# Reading a Charged Interface: A Minibinder on a Nucleotidyl Transferase Domain

The target is a bacterial polymerase nucleotidyl transferase domain-containing protein, a family typically involved in transferring nucleotides. Its binding site poses a mixed chemical problem. Acidic side chains line one part, two arginines stand in another, and a greasy patch lies beside them. A binder must therefore place positive, negative and nonpolar groups within a small area, each opposite the right partner.

Target sequence: MPNIQLIIKAIRETLNPKKIILFGSYSRGEQKKDSDIDLAVIRKSPYKLGQRAKVSRYLINVGYDWEISPDIHIFSEKEFNNRLKNNSLFIREIMKGKTVYAV

Starting binder, 86 residues: NKRLRRIRERVKKGLKELEKLVEKKPPSKERDVLLKLIRKLKRKVKDPSESAAKGRHQFDQIREFYRSVAGTKEEFEAVAAAFAQQ

The target's acidic residues are Asp34, Asp36, Asp38, Glu67 and Asp71; its arginines are Arg52 and Arg57; Ile60 and Trp66 supply much of the nonpolar surface. The binder meets them with its helices 2 and 3.

All structures, contacts, gains and losses described here are computed, not measured, and whether any design really binds is unknown. Each variant is compared with the reference, the best design so far. A variant predicted to be better becomes the new reference; otherwise all its substitutions are dropped.

## Helix 2 at Trp66, helix 3 at Arg52

The first variant combines K36E, Q61E, E64R and F65M. In the reference, binder Lys36 lies against the target's Trp66 and pairs with Glu67. Gln61 contacts Arg52, Asp71 and Ile72; Glu64 pairs with Arg52 and hydrogen-bonds to Tyr47; Phe65 covers Ser56 and Ile60. With these four substitutions, binding is predicted to come out far weaker than for the reference. The model finds no reliable placement for the binder, so no new contacts can be read. Like charges are the likely problem: Glu36 would face Glu67, and Arg64 would face Arg52.

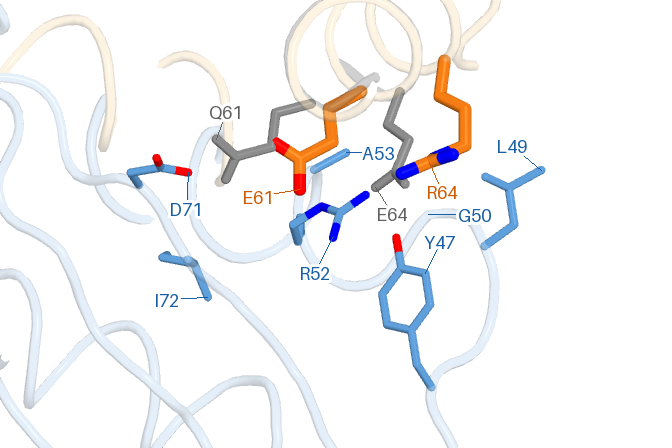
E64R and Q61E, with the old side chains in gray, the new ones in orange and target residues including Tyr47, Arg52 and Asp71 in blue, the variant laid onto the earlier design's pose. The close-ups each come from a single predicted structure, whose polar contacts are dashed; a bond that most other predictions lack is treated as absent in the text.

The next variant pairs K36M with K54E. Lys36 has the contacts just described, and Lys54, on helix 3, forms a salt bridge with the target's Asp38. If both substitutions are made, the binder is predicted to bind the target worse. Met36 keeps the Trp66 contact but cannot pair with Glu67, while Glu54 sits near Asp71. Repulsion between those two acids probably contributes, though the two changes are not separated.

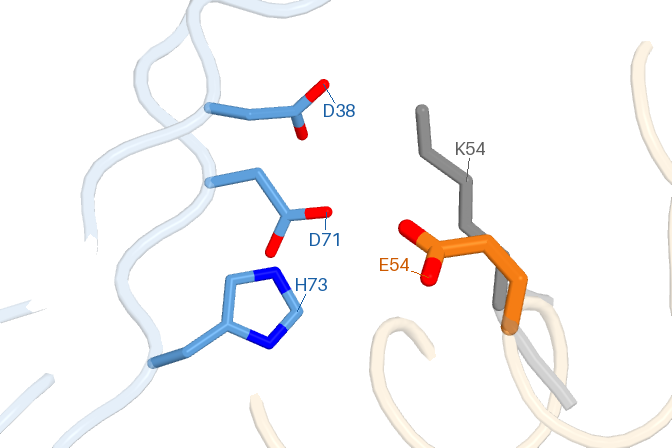
K54E near the target's Asp38, Asp71 and His73.

V33L, L37V, F65I and G71A come next. Val33 touches the target's Ile60 and Trp66, Leu37 touches Trp66, and Phe65 covers Ser56 and Ile60; Gly71, in a loop, has no steady contact. The effect of this set on binding is predicted to be strongly detrimental. Again the binder's placement is unreliable. All three contact positions stay nonpolar, so polarity cannot explain the loss; altered side-chain size and shape may matter.

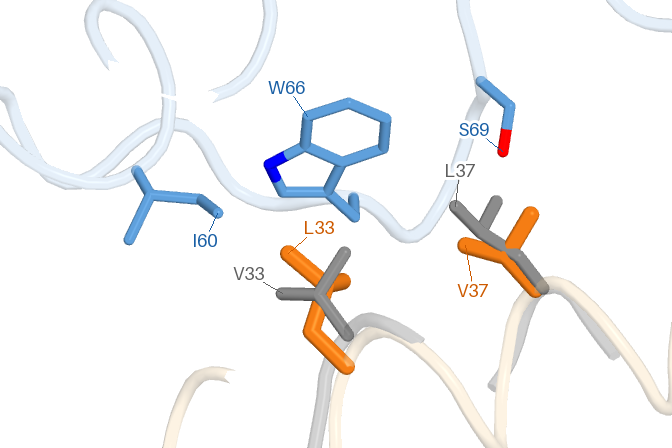
V33L and L37V near the target's Ile60, Trp66 and Ser69.

Another variant carries E30N and K36S. Glu30 only grazes the target's Ile60, whereas Lys36 has its Trp66 contact and its Glu67 salt bridge. Should these substitutions be made, recognition of the target is expected to deteriorate. Asn30 still grazes Ile60, but Ser36 reaches nothing steadily. The short, uncharged serine probably costs the design both of lysine's contacts.

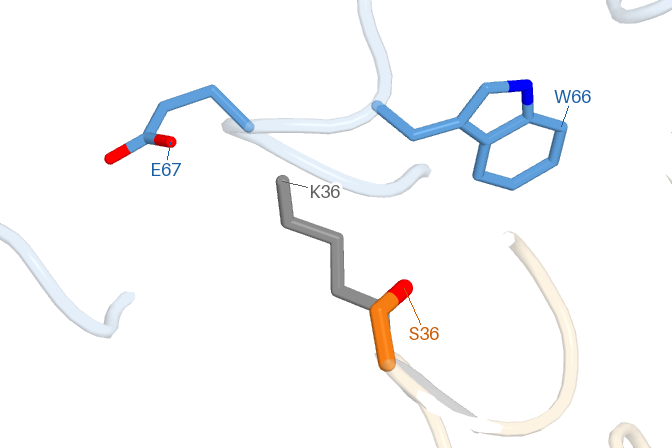
K36S near the target's Trp66 and Glu67.

## Loop positions and the helix 2 lysines

K25R and K73T both fall in binder loops, and neither original lysine has a steady target contact. Binding to the target under this pair is predicted to be improved, and both substitutions enter the reference. The new residues touch nothing either. Elsewhere, Lys40 gains a hydrogen bond to the target's Ser69, Glu64 one to the backbone of Arg52, and Phe65 a contact with Ala53. The contacts do not show how the loop changes would cause this.

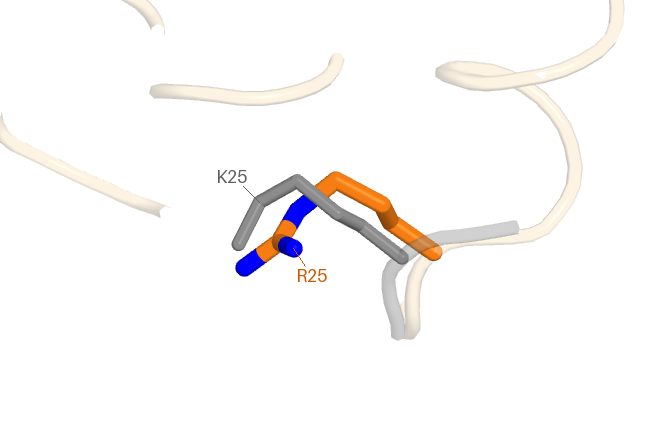
K25R, with no target residue close enough to be drawn.

The following variant holds K36H, L37F, K44F and D60E. Lys36 and Leu37 sit at the target's Trp66 as before. Lys44 pairs with Asp36 and also contacts Asp34, including its backbone, while Asp60 grazes Arg52. With this set, binding is predicted to come out far weaker than for the reference. His36 now bonds to the backbone of Trp66 and rests on Glu67, Phe37 reaches Trp66 and Ser69, and Glu60 still grazes Arg52. Phe44, however, has no steady contact, and Lys54 loses its salt bridge with Asp38. An uncharged ring at position 44 cannot pair with Asp36, a plausible part of the loss.

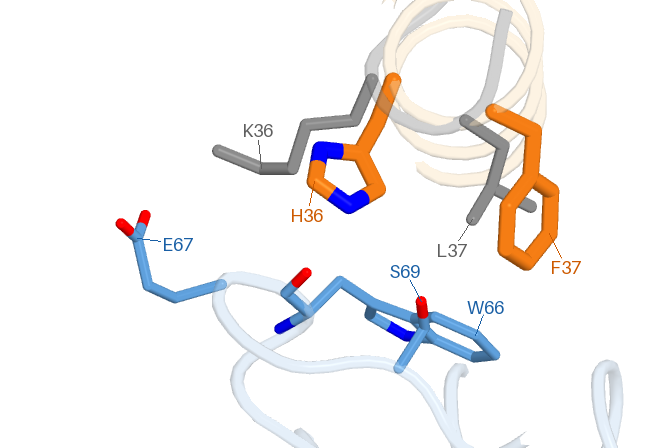
K36H and L37F near the target's Trp66, Glu67 and Ser69.

## Helix 3 between the strands and the arginines

Two tryptophans arrive together in H57W and S68W. His57 hydrogen-bonds to the target's Arg52, Asp71 and the backbone of Ile72, and lies against His73; Ser68 bonds to Arg57. If H57W and S68W are made, the binder is predicted to bind the target much worse. It settles in a different position, where Trp57 merely grazes Phe90 and Trp68 contacts Arg52. The bulk of tryptophan may not fit the original arrangement, but the pair cannot be untangled.

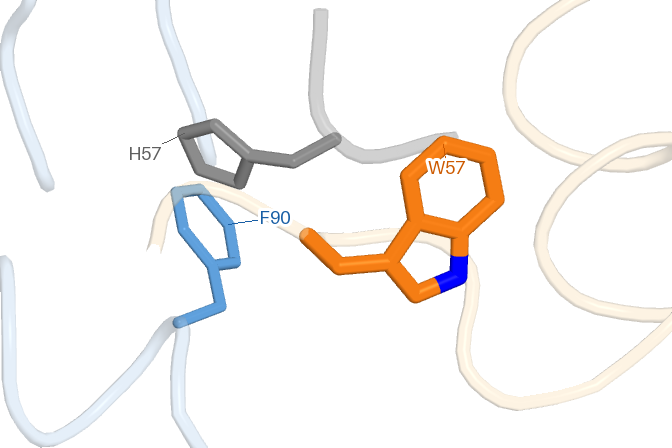
H57W near the target's Phe90, with the old binder laid onto the new pose.

Q61Y and E64K form the next variant. Gln61 touches the target's Arg52 and bonds to the backbone of Ile72. Glu64 pairs with Arg52, bonds to Tyr47 and to several backbone positions from Gly50 to Ala53, and touches Leu49. The effect of Q61Y with E64K on binding is predicted to be strongly detrimental. Tyr61 keeps Arg52 and gains a bond to Ser56, but Lys64 retains only Leu49. A positive side chain beside Arg52 is a likely liability.

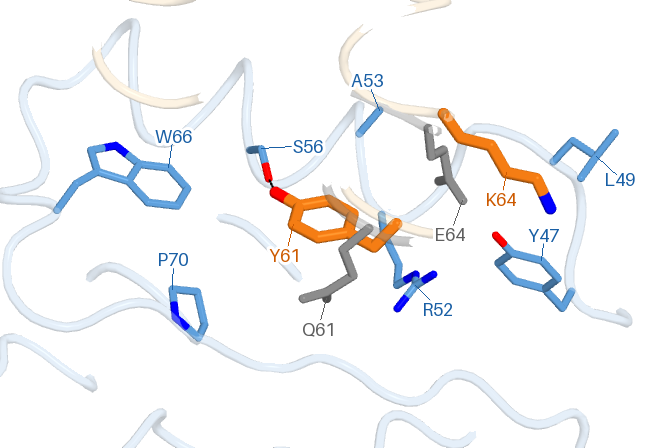
E64K and Q61Y near target residues including Tyr47, Arg52 and Ser56.

E64Y now comes with S68N; Glu64 and Ser68 start from the contacts already given. Should both be made, recognition of the target is expected to deteriorate sharply. Tyr64 rests on the target's Gly50, Ala53 and Arg57, and Asn68 only grazes Arg57. Asp60 picks up a salt bridge with Arg52, which evidently does not compensate. Tyrosine's lack of negative charge probably matters, since it cannot replace glutamate's own pairing with Arg52.

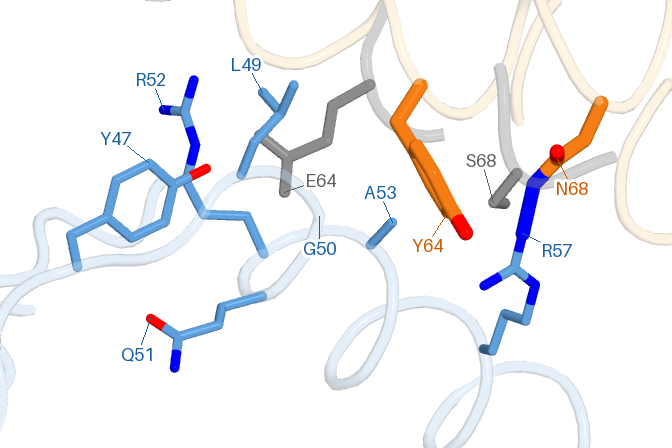
E64Y and S68N near target residues including Tyr47, Arg52 and Arg57.

## The nonpolar patch around Ile60

F65L is combined with A70G. Phe65 covers the target's Ala53, Ser56 and Ile60, while Ala70, in a loop, touches nothing steadily. Binding to the target under F65L and A70G is predicted to be improved, and both join the reference. Leu65 rests on Arg57 and Ile60, and Gly70 remains without contact. Binder Glu30 now forms a salt bridge with Arg57 and packs against Ile60, although Glu64 loses some contacts around Gly50 and Arg52. The smaller leucine may leave room for Glu30 while keeping the surface greasy.

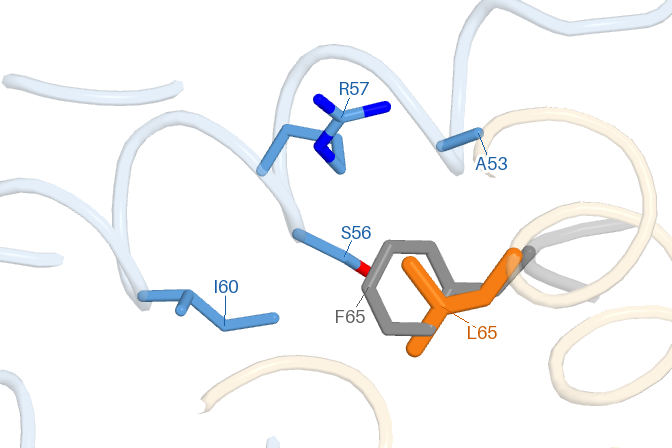
F65L near the target's Ala53, Ser56, Arg57 and Ile60.

E30L and L65R change both of those neighbors. Glu30 pairs with the target's Arg57, and both residues touch Ile60. With E30L and L65R, binding is predicted to come out far weaker than for the reference. No dependable placement emerges. Arg65 would bring positive charge toward Arg57 just as Glu30's negative charge disappears, a likely source of repulsion.

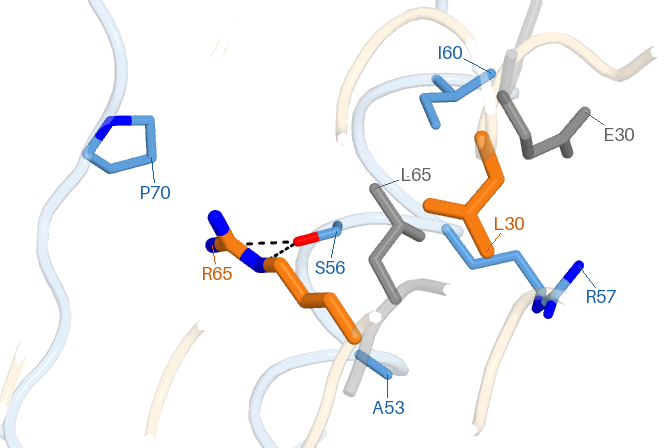
L65R and E30L near target residues including Arg57 and Ile60.

V22T and L65F follow. Val22, on helix 1, has no steady target contact; Leu65 rests on the target's Arg57 and Ile60. If V22T and L65F are made, the binder is predicted to bind the target worse. Thr22 still touches nothing. Phe65 returns to Ser56 and Ile60, and Glu30 loses both its salt bridge with Arg57 and its contact with Ile60. This mirrors the earlier exchange at position 65, and suggests again that the larger ring disfavors the Glu30 contacts.

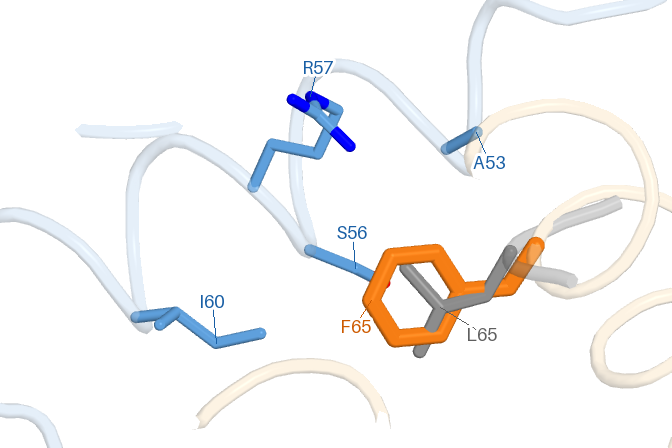
L65F near the target's Ala53, Ser56, Arg57 and Ile60.

## Both helices across the site

One variant spans the interface with K36R, K44E, H57P and Q61F. Lys36 serves Trp66 and Glu67, Lys44 serves Asp34 and Asp36, His57 bonds to several residues including Asp71 and His73, and Gln61 grazes the strand around Asp71. The effect of this set on binding is predicted to be strongly detrimental. The binder has no reliable placement. K36R preserves charge, but K44E would set an acid against two target aspartates, a probable contributor.

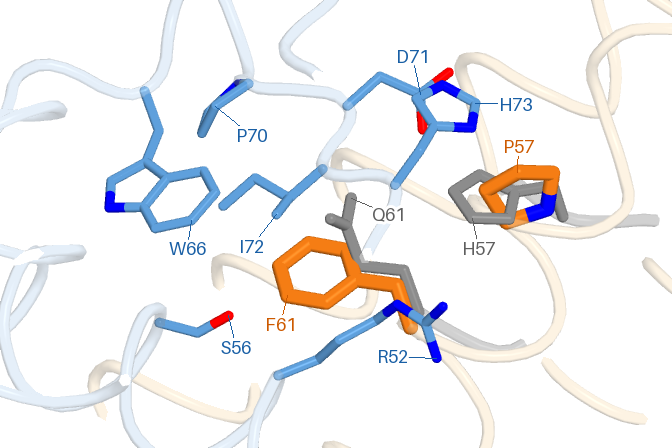
H57P and Q61F near target residues including Arg52, Asp71 and His73.

Q61Y returns, this time with E64R. Gln61 has only slight contacts, while Glu64 still pairs with the target's Arg52 and bonds to Tyr47. Should Q61Y and E64R be made, recognition of the target is expected to deteriorate severely. Once more no trustworthy contacts can be read. Arginine at position 64 would probably repel Arg52.

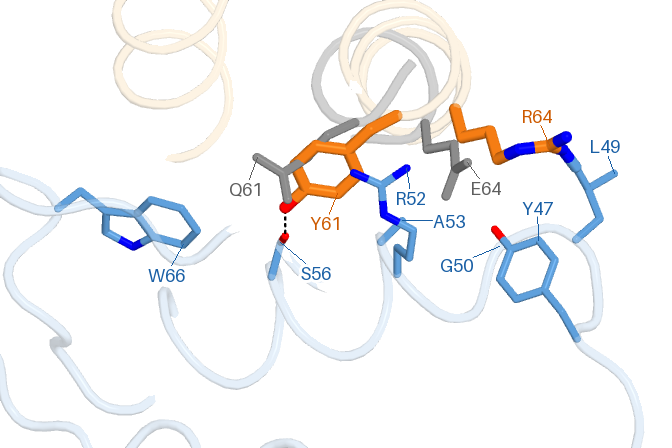
E64R and Q61Y near target residues including Tyr47, Arg52 and Ser56.

## Helix 3 at the acidic strand edge

Q58E is joined by R67N. Gln58 hydrogen-bonds to the target's Asp36, and Arg67 grazes Leu49. Binding to the target under Q58E and R67N is predicted to be impaired. Glu58 lies close to both Asp36 and Asp71, and Asn67 has no steady contact. Lys54 gains a salt bridge with Asp71, but Lys44 loses its bond to the backbone of Asp34. Acid facing acid is the likeliest cost.

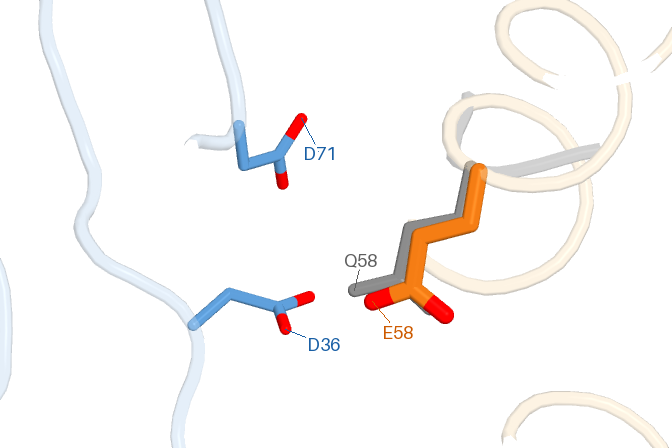
Q58E near the target's Asp36 and Asp71.

K40Y, K54R, E64Q and V69F make up another variant. Lys40 pairs with the target's Asp36 and bonds to Ser69, Lys54 pairs with Asp38, Glu64 pairs with Arg52, and Val69 grazes Arg57. With these substitutions, binding is predicted to come out weaker than for the reference. Tyr40 touches Asp34 and Asp36 without a salt bridge, Arg54 pairs with Asp38 and Asp71, and Phe69 still grazes Arg57. Gln64 keeps its bond to Tyr47 but not the salt bridge. Lost charge pairing at positions 40 and 64 probably outweighs the gain at 54.

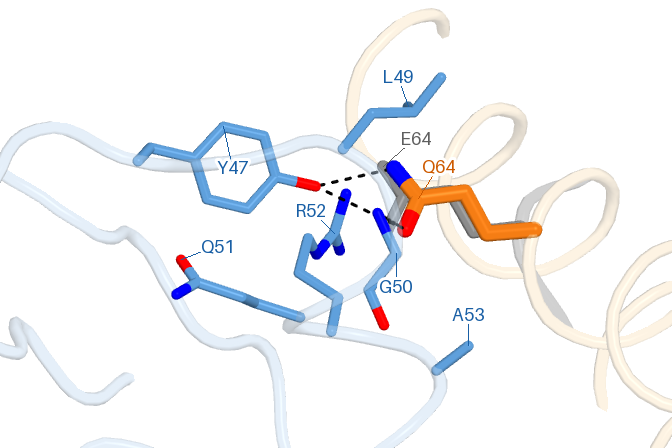
E64Q near target residues including Tyr47, Leu49 and Arg52.

G55I, Q58N, A82L and F83L come as a group. Gln58 bonds to the target's Asp36; the other three positions have no steady contact. If these four substitutions are made, the binder is predicted to bind the target better, and all four enter the reference. Asn58 keeps the Asp36 bond, and the other new residues still touch nothing. Lys54 adds salt bridges with Asp36 and Asp71, while His57 loses bonds to Ile72 and His73. Asn58 remains polar and uncharged, which suits this acidic edge, but the contacts do not reveal which substitution helps.

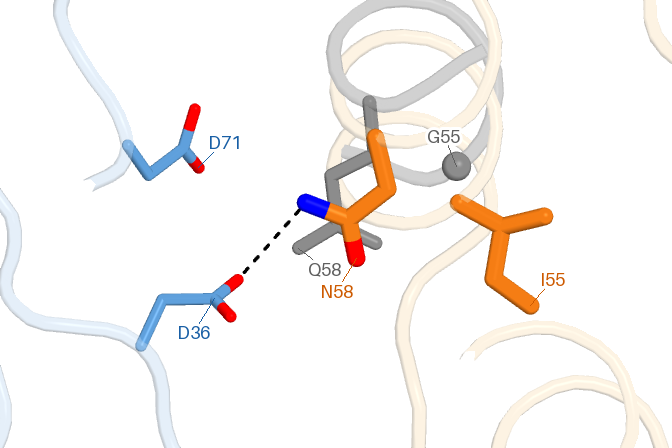
Q58N and G55I near the target's Asp36 and Asp71.

## What this target wants from a binder

The overall best design is this latest reference, predicted to bind far better than the starting binder.

Final binder sequence: NKRLRRIRERVKKGLKELEKLVEKRPPSKERDVLLKLIRKLKRKVKDPSESAAKIRHNFDQIRELYRSVGGTTEEFEAVAALLAQQ

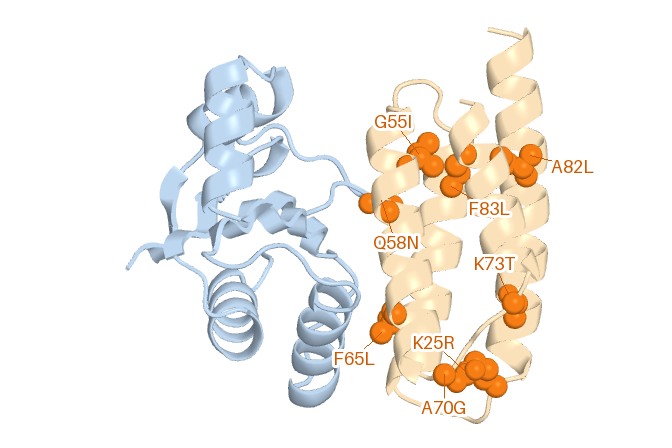
The whole final complex, with the target in pale blue, the binder in pale orange and the side chains that differ from the start as orange spheres.

The predictions favor positive charge on the binder where the target is acidic. Lys44 and Lys54 answer Asp34, Asp36, Asp38 and Asp71, and Lys36 joins Glu67 to Trp66. Every variant altering Lys36 or Lys44 scores as weaker, though always with other changes present. Arginine at 54 keeps its pairing, so its merit there remains open. Position 58 seems to want a neutral polar side chain, not an acid.

Beside Arg52 the need reverses. Glu64 is the consistent choice: lysine, arginine, tyrosine and glutamine all appear in weaker variants. His57 and Gln61 also look worth keeping, with less certainty because their replacements never come alone.

Around Ile60 and Trp66, the predictions favor nonpolar Val33, Leu37 and Leu65, with Glu30 reaching Arg57. Leucine at 65 has the clearest support, since exchanges with phenylalanine in both directions agree. Above all, avoid acids facing the aspartates and positive groups facing the arginines. Finally, some predicted gains accompany changes that never touch the target, so contacts alone do not explain everything.